# Mutating an antibody Fv against a clostridial protein

The target is a dinitrogenase iron-molybdenum cofactor biosynthesis domain-containing protein from Clostridia.

Target sequence: MKIAVATDGKTLTSRVAGEFTQCTHLLIVDMETMAFEAFEHDRVRDEEGLALAQLVVRHDCEALITGRIEGEPFELLAAEQITRYYGAGYTAAEALDLMEKLQLEIICDYEGSPDHLHGLSCEGACEGVEH

Starting Fv, with each chain numbered sequentially: VH: QVQLVQSGAEVKKPGSSVKVSCKASGYTSRFQIIHWVRQAPGQGLEWIGYILPLNGETEYNQKFKDKATITADESTNTAYMELSSLRSEDTAVYYCARSLPGLQYWGQGTLVTVSS VL: DIQMTQSPSTLSASVGDRVTITCSASSSVYLLHWYQQKPGKAPKLLIYTASNLASGVPARFSGSGSGTEFTLTISSLQPDDFATYYCHQSYSNTETFGQGTKVEVK

Folding the sequences together gives this model.
């Protein structure tokens, strides 16, 4: 099981970025081995974050921990059934711990979304419903 | 339940060092971050730094980077803080604490007294 | 480093009073926490992330604020609430506490 974390640094004690498009790194964490890879984010060339979201998909991540995420990156991850967790400000390690305890909020939608109902597929957090 | 148990009080001479331990038990997390916080007599709380025992990553308050060394032994769920070149102003109660979110679990504190 | 300044430093109050303690940060913080400490004991978490009540903490405690200004409120002070209170930011790499507010019997 692989989890992506959008961060402002390359280590597990780096902070989760407040905005997905502004993160400096993406961490891909293998939750079984605790090995992780850190990928630099070229924010200038990837202003909308789509290349970064495609990287999450290519690594078969089950979830992404990030701050605010909108637009095409959100839509791609939602379509690929990759859960988005809100973890802004926490270290990556803290956010991963909270995610395992089901204590991070799921990002179900964003302001200006063309389909405000697609968030109904979120696991539990938007509706408080267990699967 | 999560418990943090610290080593006992220490009396030290100036110029020496001390190593305080903090053992976590109960429901521990592989992602736990262990913080160290001090409180000099009659004073407020000061953050010293933290460690992620999983991989040894640390962060320090700049004030303490040449004073404190934080380490951990993941196999025993124990974090350590070593204070070097002790001076009388290092006399304080030293706490370990676990964040999630905020410092939810605290050790009982270790009094370190530095006197000649 | 983000400086955290509490006001007041000392507050005299009676049982039943509404008590308000403020915490000001030198720059915006996201993760702001409140602790209660009694003499000879470790601090106890009251409020995490500005407004969330920690487990086992009485409902008379509440937190509010964002950015640089935060408030801890005790709606009706009880005898058990005479203590020192600290705010704490864990947002920046160097975490900092406020200097503390002692709430004492009037």
């Amino acid at each position: 099981m692989k989890i992506a974390v959008a961060t402002d640094g390359k280590t597990l004690t780096s902070r989760v970025a407040g905005e997905f498009t502004q993160c400096t790194h993406l961490l891909i964490v293998d939750m079984e081995t605790m090995a992780f890879e850190a990928f630099e984010h070229d924010r200038v060339r990837d202003e909308e974050g789509l290349a970064l979201a495609q990287l999450v998909v290519r690594h078969d991540c089950e979830a992404l921990i990030t701050g605010r995420i909108e637009g095409e990156p959100f839509e791609l991850l939602a379509a690929e059934q990759i859960t988005r967790y809100y973890g802004a400000g926490y270290t990556a390690a803290e956010a991963l711990d909270l995610m395992e305890k089901l204590q991070l909020e799921i990002i179900c939608d964003y302001e200006g979304s063309p389909d405000h109902l697609h968030g109904l597929s979120c696991e539990g957090a938007c509706e408080g419903v267990e699967h | 339940q999560v418990q943090l148990v610290q080593s006992g009080a220490e009396v030290k001479k100036p110029g020496s060092s001390v190593k305080v331990s903090c053992k976590a038990s109960g429901y521990t997390s592989r992602f736990q971050i262990i913080h160290w916080v001090r409180q000099a007599p009659g004073q407020g709380l000061e953050w010293i730094g933290y460690i992620l025992p999983l991989n040894g990553e640390t962060e320090y308050n700049q004030k303490f980077k040449d004073k404190a060394t934080i380490t951990a032994d993941e196999s025993t769920n124990t974090a350590y803080m070593e204070l070097s070149s002790l001076r009388s102003e290092d006399t304080a109660v030293y706490y370990c604490a676990r964040s999630l979110p905020g410092l939810q679990y605290w050790g009982q504190g270790t009094l370190v007294t530095v006197s000649s | 480093d983000i400086q955290m300044t509490q006001s007041p430093s000392t507050l005299s109050a009676s049982v039943g009073d509404r008590v308000t303690i403020t915490c000001s940060a030198s720059s915006s913080v996201y993760l702001l926490h409140w602790y209660q400490q009694k003499p000879g004991k470790a601090p106890k978490l009251l409020i995490y992330t500005a407004s969330n009540l920690a487990s086992g903490v009485p409902a008379r405690f509440s937190g509010s604020g964002s950015g640089t200004e935060f408030t801890l409120t005790i709606s009706s002070l009880q005898p058990d609430d005479f203590a020192t209170y600290y705010c704490h930011q864990s947002y920046s790499n160097t975490e900092t506490f406020g200097q503390g507010t002692k709430v004492e019997v009037k």

All structures and outcomes here are computed predictions, and none has been tested by experiment.

## Design 1: heavy R30K, heavy L54F, light S90W

In the starting baseline, heavy Arg30 forms a salt bridge with target Glu100 and joins heavy Leu54 against target Met34. The light Ser90 backbone hydrogen-bonds to target Arg15.

The calculation strongly disfavors these mutations. No reliable pose emerges, perhaps because the added aromatic rings crowd the interface.

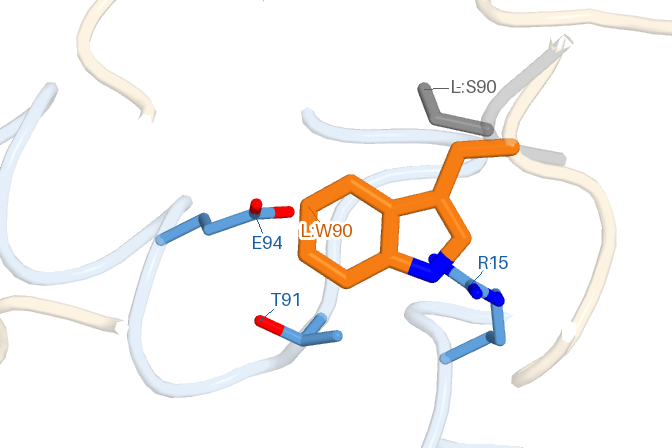
Light S90W overlaid on the baseline pose near target Arg15, Thr91 and Glu94, with the old side chain gray, the new orange and target residues blue. Here and below, any dashes link polar atoms that lie close in one sampled model; a bond that most other predictions lack is treated as absent in the text.

## Design 2: heavy S29D, heavy L52V, heavy P101I

Heavy Ser29 hydrogen-bonds to target Asp97, heavy Leu52 lies against target Leu12, Thr13 and Ala93, and heavy Pro101 meets target Tyr90.

This design ranks worse. The pose changes, with isoleucine reaching target Tyr90, Glu94 and Leu98 while the other mutated residues lose their partners. Repulsion between the new aspartate and target Asp97 may contribute.

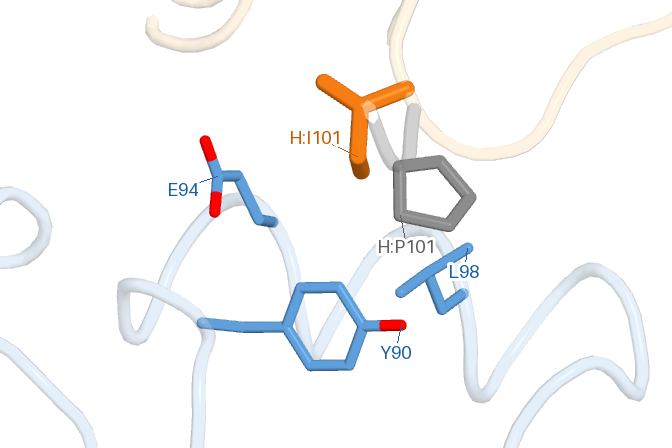
Heavy P101I with target Tyr90, Glu94 and Leu98.

## Design 3: heavy F31L, heavy I33L, heavy P101G

Heavy Phe31 covers a largely hydrophobic target patch of Met31, Met34, Ala93, Leu96 and Asp97. Heavy Ile33 contacts target Thr91 and Glu94, and heavy Pro101 target Tyr90.

The combination is predicted to be harmless, and the baseline stays. Heavy Leu31 keeps most of the patch, which may explain why thinner contacts elsewhere are tolerated.

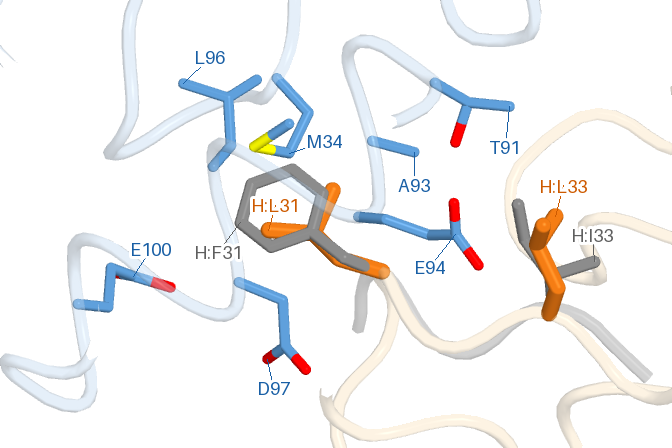
Heavy F31L and I33L with target Met34, Ala93, Glu94 and Leu96.

## Design 4: heavy F31L, heavy L100T, light S92G

Heavy Phe31 sits on that patch, heavy Leu100 rests against target Asp97, and the light Ser92 backbone bonds to target Arg15.

The predicted effect is positive, and this becomes the baseline. Glycine preserves the backbone bond, while threonine contacts target Tyr90, Glu94 and Leu98. A small polar residue may suit this partly acidic surface better than leucine, though no mutation is tested alone.

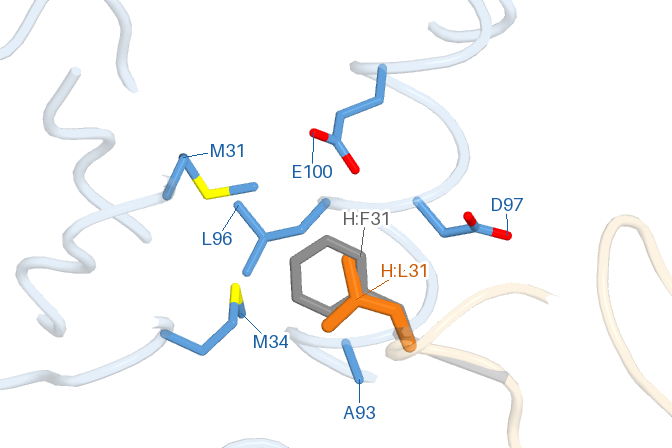
Heavy F31L with target Met31, Met34, Ala93 and Leu96.

## Design 5: heavy L31I, light Y30F, light L31V

Heavy Leu31 contacts target Met34, Ala93, Leu96 and Asp97. Light Tyr30 and Leu31 line the target loop from Ala88 to Tyr90.

These conservative mutations are predicted to diminish binding. Isoleucine misses target Ala93, and heavy Arg30 loses its salt bridge. Branching nearer the backbone may fit the patch less well.

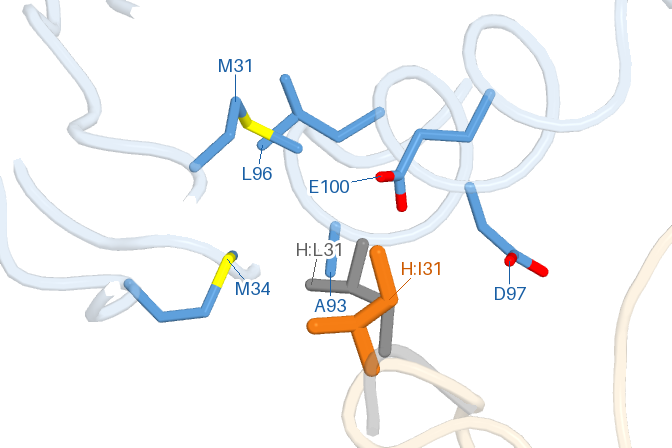
Heavy L31I with target Met34, Ala93, Leu96 and Asp97.

## Design 6: heavy E57N, heavy T100N, light L31H

Heavy Glu57 hydrogen-bonds along target Thr11, Leu12 and Thr13. Heavy Thr100 and light Leu31 both lean on target Tyr90.

The calculation disfavors this design. Histidine retains leucine's contacts, but heavy Asn100 only grazes the target and heavy Asn57 loses the hydrogen bonds. The shorter, neutral amide probably cannot replace glutamate's carboxylate.

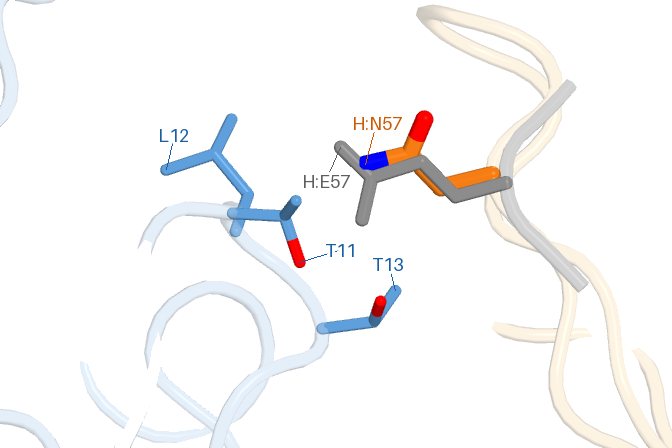
Heavy E57N with target Thr11, Leu12 and Thr13.

## Design 7: heavy Y50F, light G92A

Heavy Tyr50 touches target Thr13, and the light Gly92 backbone bonds to target Arg15.

The ranking is about the same, so the baseline stays. Phenylalanine adds contact with target Thr91, while alanine loses the backbone bond. The tyrosine hydroxyl appears dispensable.

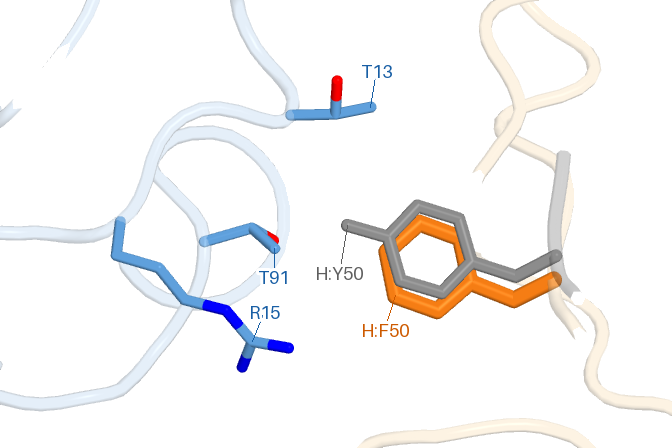
Heavy Y50F with target Thr13, Arg15 and Thr91.

## Design 8: heavy Y50T, heavy E57K

Heavy Tyr50 and Glu57 both meet target Thr13, with the glutamate also bonding to that loop's backbone.

The pair is predicted to be harmful. Threonine makes no lasting contact, and lysine touches target Thr13 without hydrogen bonding. A likely reason is that lysine's side chain cannot accept bonds from backbone amides.

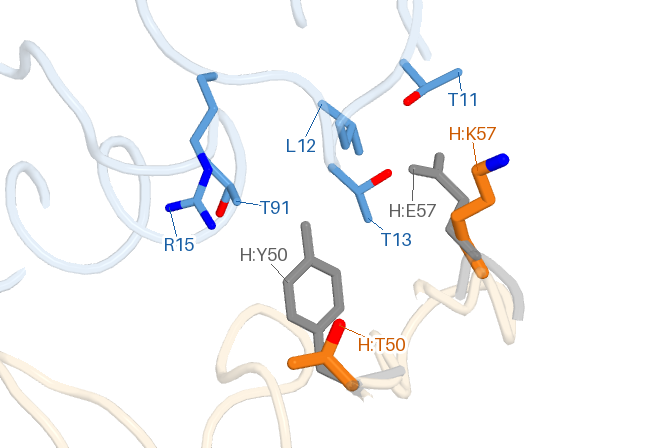
Heavy E57K and Y50T with target Thr11, Leu12, Thr13 and Thr91.

## Design 9: heavy T28I, heavy Y50I

Heavy Thr28 has no consistent target partner, while heavy Tyr50 rests on target Thr13.

This design ranks better and becomes the baseline. Neither isoleucine makes much contact, but heavy His35 now bonds to target Glu94, heavy Ile33 reaches target Ala93, and heavy Glu59 meets target Thr13. Of heavy Glu57's hydrogen bonds, only those to the target backbone remain. Removing the ring may let neighboring residues settle closer.

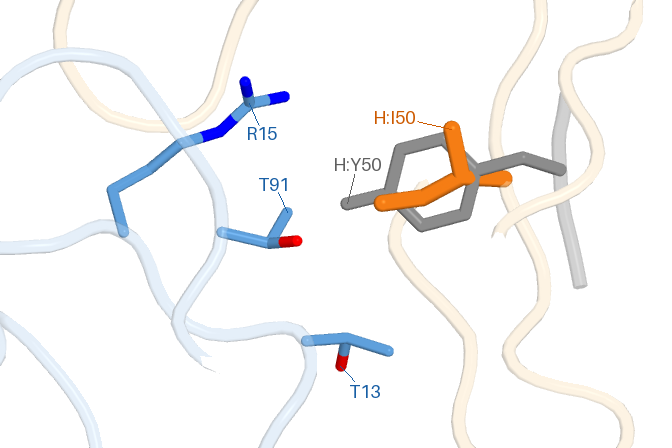
Heavy Y50I with target Thr13, Arg15 and Thr91.

## Design 10: heavy L31Q, heavy I33L, light E95D

Heavy Leu31 occupies the hydrophobic patch, heavy Ile33 contacts target Ala93 and Glu94, and light Glu95 pairs with target Arg15.

The predicted effect is strongly negative. Aspartate keeps the charge pair. Glutamine bonds to target Glu100, but heavy Arg30 loses its salt bridge there. The new bond may not repay the cost of placing an amide against nonpolar surface.

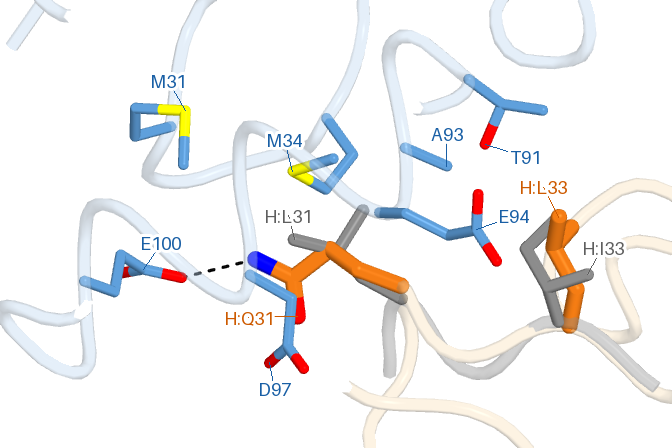
Heavy L31Q and I33L with target Met34, Ala93, Glu94 and Glu100.

## Design 11: heavy L54P, heavy S99Y, light S90N

Heavy Leu54 touches target Met34, heavy Ser99 hydrogen-bonds to target Glu94, and light Ser90 sits against target Gly89.

The design ranks far worse and yields no dependable pose. Tyrosine may be too large for the serine's space, or proline may distort its loop.

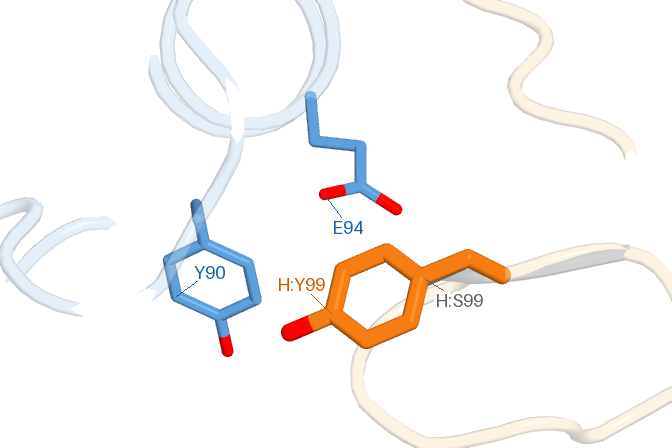
Heavy S99Y overlaid on the baseline pose near target Tyr90 and Glu94.

## Design 12: heavy L31G, light N93Y

Heavy Leu31 fills the patch around target Met34 and Leu96, while light Asn93 only brushes target Arg15.

These mutations are predicted to diminish binding sharply. Tyrosine gains a bond to the target Asp8 backbone, but glycine leaves the patch almost bare, which is probably the larger effect.

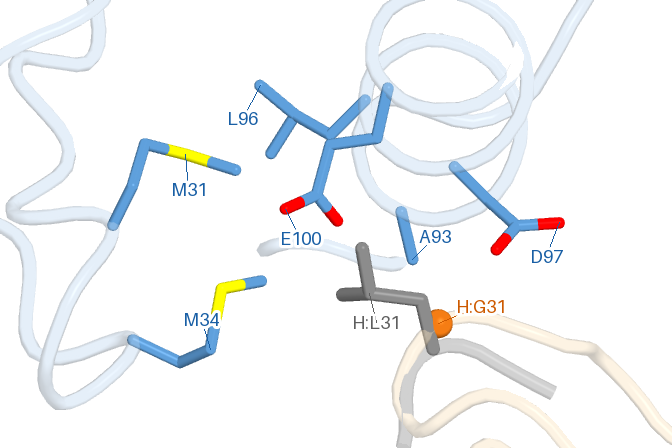
Heavy L31G with target Met34, Ala93, Leu96 and Asp97.

## Design 13: heavy L31F, light Y30D, light S90A

Heavy Leu31 holds the same patch. Light Tyr30 contacts target Gly18, Ala88 and Gly89, and light Ser90 also meets target Gly89.

The set is disfavored by the calculation. Phenylalanine extends to target Met31 and Glu100, but aspartate loses target Gly18 and alanine makes little contact. Looser light-chain packing may be responsible.

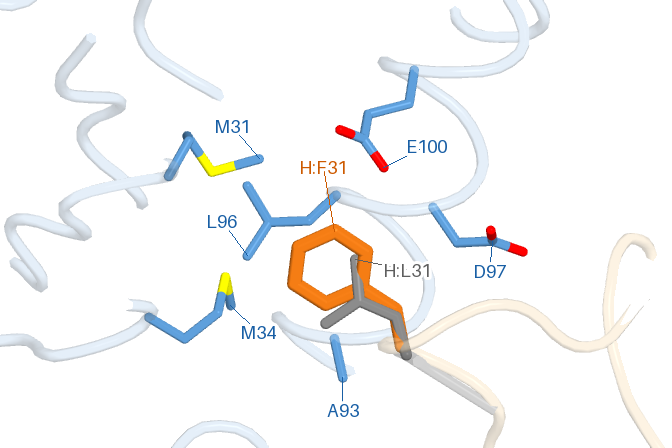
Heavy L31F with target Met31, Met34, Leu96 and Glu100.

## Design 14: heavy L52S, light T49S, light N93Y

Heavy Leu52 nestles against target Leu12 and Ala93. Light Thr49 and Asn93 skim target Tyr90 and Arg15, respectively.

The combination is predicted to be very harmful. The light-chain contacts stay marginal, while heavy Ser52 loses leucine's packing and heavy Glu57 lets go of target Thr13. Leucine plausibly both covers nonpolar surface and steadies the nearby glutamate.

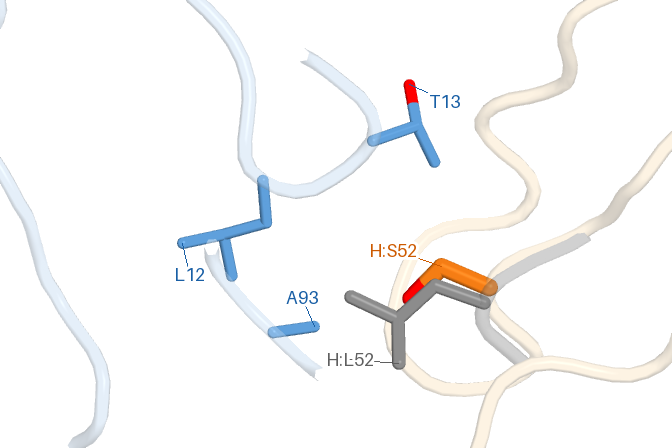
Heavy L52S with target Leu12, Thr13 and Ala93.

## Design 15: heavy L31F, light L32F, light E95W

Heavy Leu31 lies on its patch, and light Leu32 has no regular target contact. Light Glu95 pairs with target Arg15 but sits near the like-charged target Glu94.

The predicted effect is neutral, leaving the baseline in place. Heavy Phe31 again covers more surface, and light Tyr91 gains contact with target Arg15. Tryptophan removes both an attraction and a repulsion, which may roughly cancel.

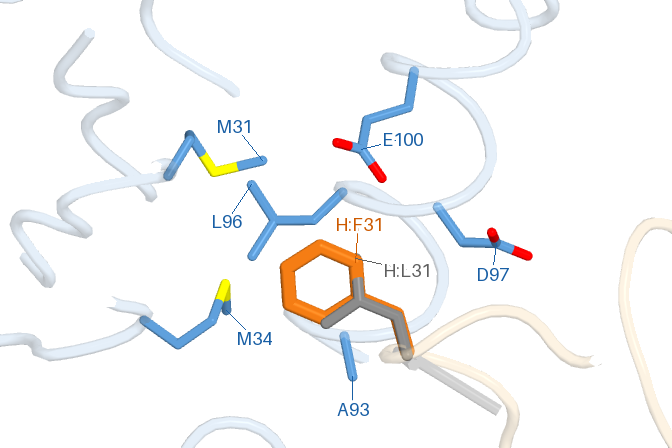
Heavy L31F with target Met31, Ala93, Asp97 and Glu100.

## Design 16: heavy L31P, heavy I50N, light G92Y

Heavy Leu31 covers the hydrophobic patch, heavy Ile50 grazes target Thr13 and Thr91, and the light Gly92 backbone bonds to target Arg15.

This design ranks much worse. Without a trustworthy pose, contacts cannot explain why, though proline and tyrosine could each disturb a loop's shape.

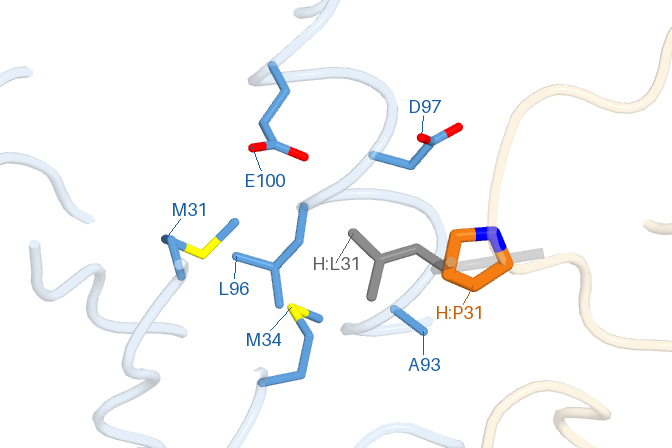
Heavy L31P with target Met34, Ala93, Leu96 and Asp97.

## Design 17: heavy S99G, light N93G, light T94L

Heavy Ser99 hydrogen-bonds to target Glu94. Light Asn93 scarcely reaches target Arg15, and light Thr94 has no stable target partner.

The mutations are predicted to boost binding and are kept. The new residues make little contact, and the serine's bond disappears. However, heavy Glu59 bonds to target Thr13, light Tyr91 meets target Arg15, and light Gly92 switches its backbone bond to target Gly89. The glycines' flexibility may help the loops seat.

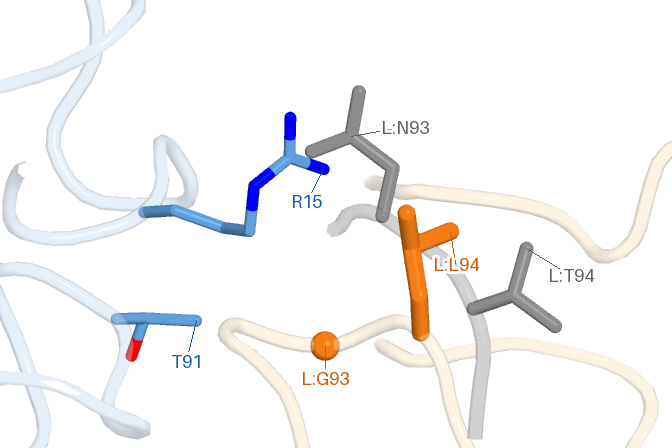
Light N93G and T94L near target Arg15 and Thr91, with the previous binder overlaid on the new pose.

## The resulting Fv

Design 17 is the best overall and ranks far above the start. It carries heavy T28I, F31L, Y50I, S99G and L100T, plus light S92G, N93G and T94L.

Final sequence: VH: QVQLVQSGAEVKKPGSSVKVSCKASGYISRLQIIHWVRQAPGQGLEWIGIILPLNGETEYNQKFKDKATITADESTNTAYMELSSLRSEDTAVYYCARGTPGLQYWGQGTLVTVSS VL: DIQMTQSPSTLSASVGDRVTITCSASSSVYLLHWYQQKPGKAPKLLIYTASNLASGVPARFSGSGSGTEFTLTISSLQPDDFATYYCHQSYGGLETFGQGTKVEVK

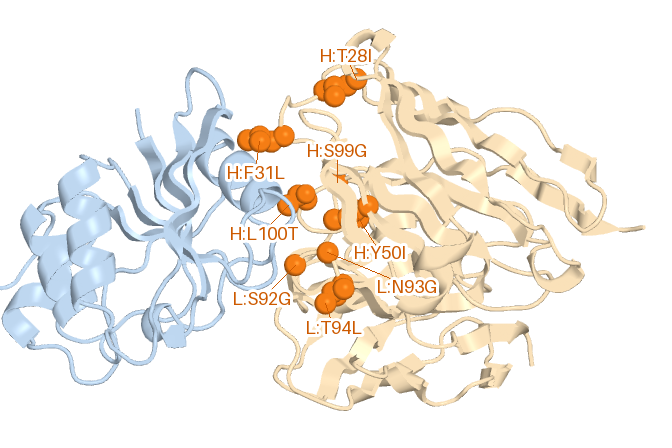
The final complex, with the target pale blue, the binder pale orange and side chains that differ from the start as orange spheres.

## What this target wants

The predictions favor leucine or phenylalanine at heavy 31, against target Met34, Ala93 and Leu96, and leucine at heavy 52, against target Leu12 and Ala93. Polar contacts frame this hydrophobic center: heavy Ser29 with target Asp97, heavy Arg30 with target Glu100, and heavy Glu57 with the backbone of target Leu12 and Thr13. Light Tyr30 and Leu31 cover the loop around target Gly89.

Favored designs also have smaller residues at heavy 50, 99 and 100 and glycines at light 92 and 93. Disfavored designs include those with glutamine, glycine, proline or isoleucine at heavy 31, a shorter residue at heavy 52, no carboxylate at heavy 57, or a large aromatic at heavy 99, light 90 or light 92. Because the mutations come in groups, each preference remains an inference.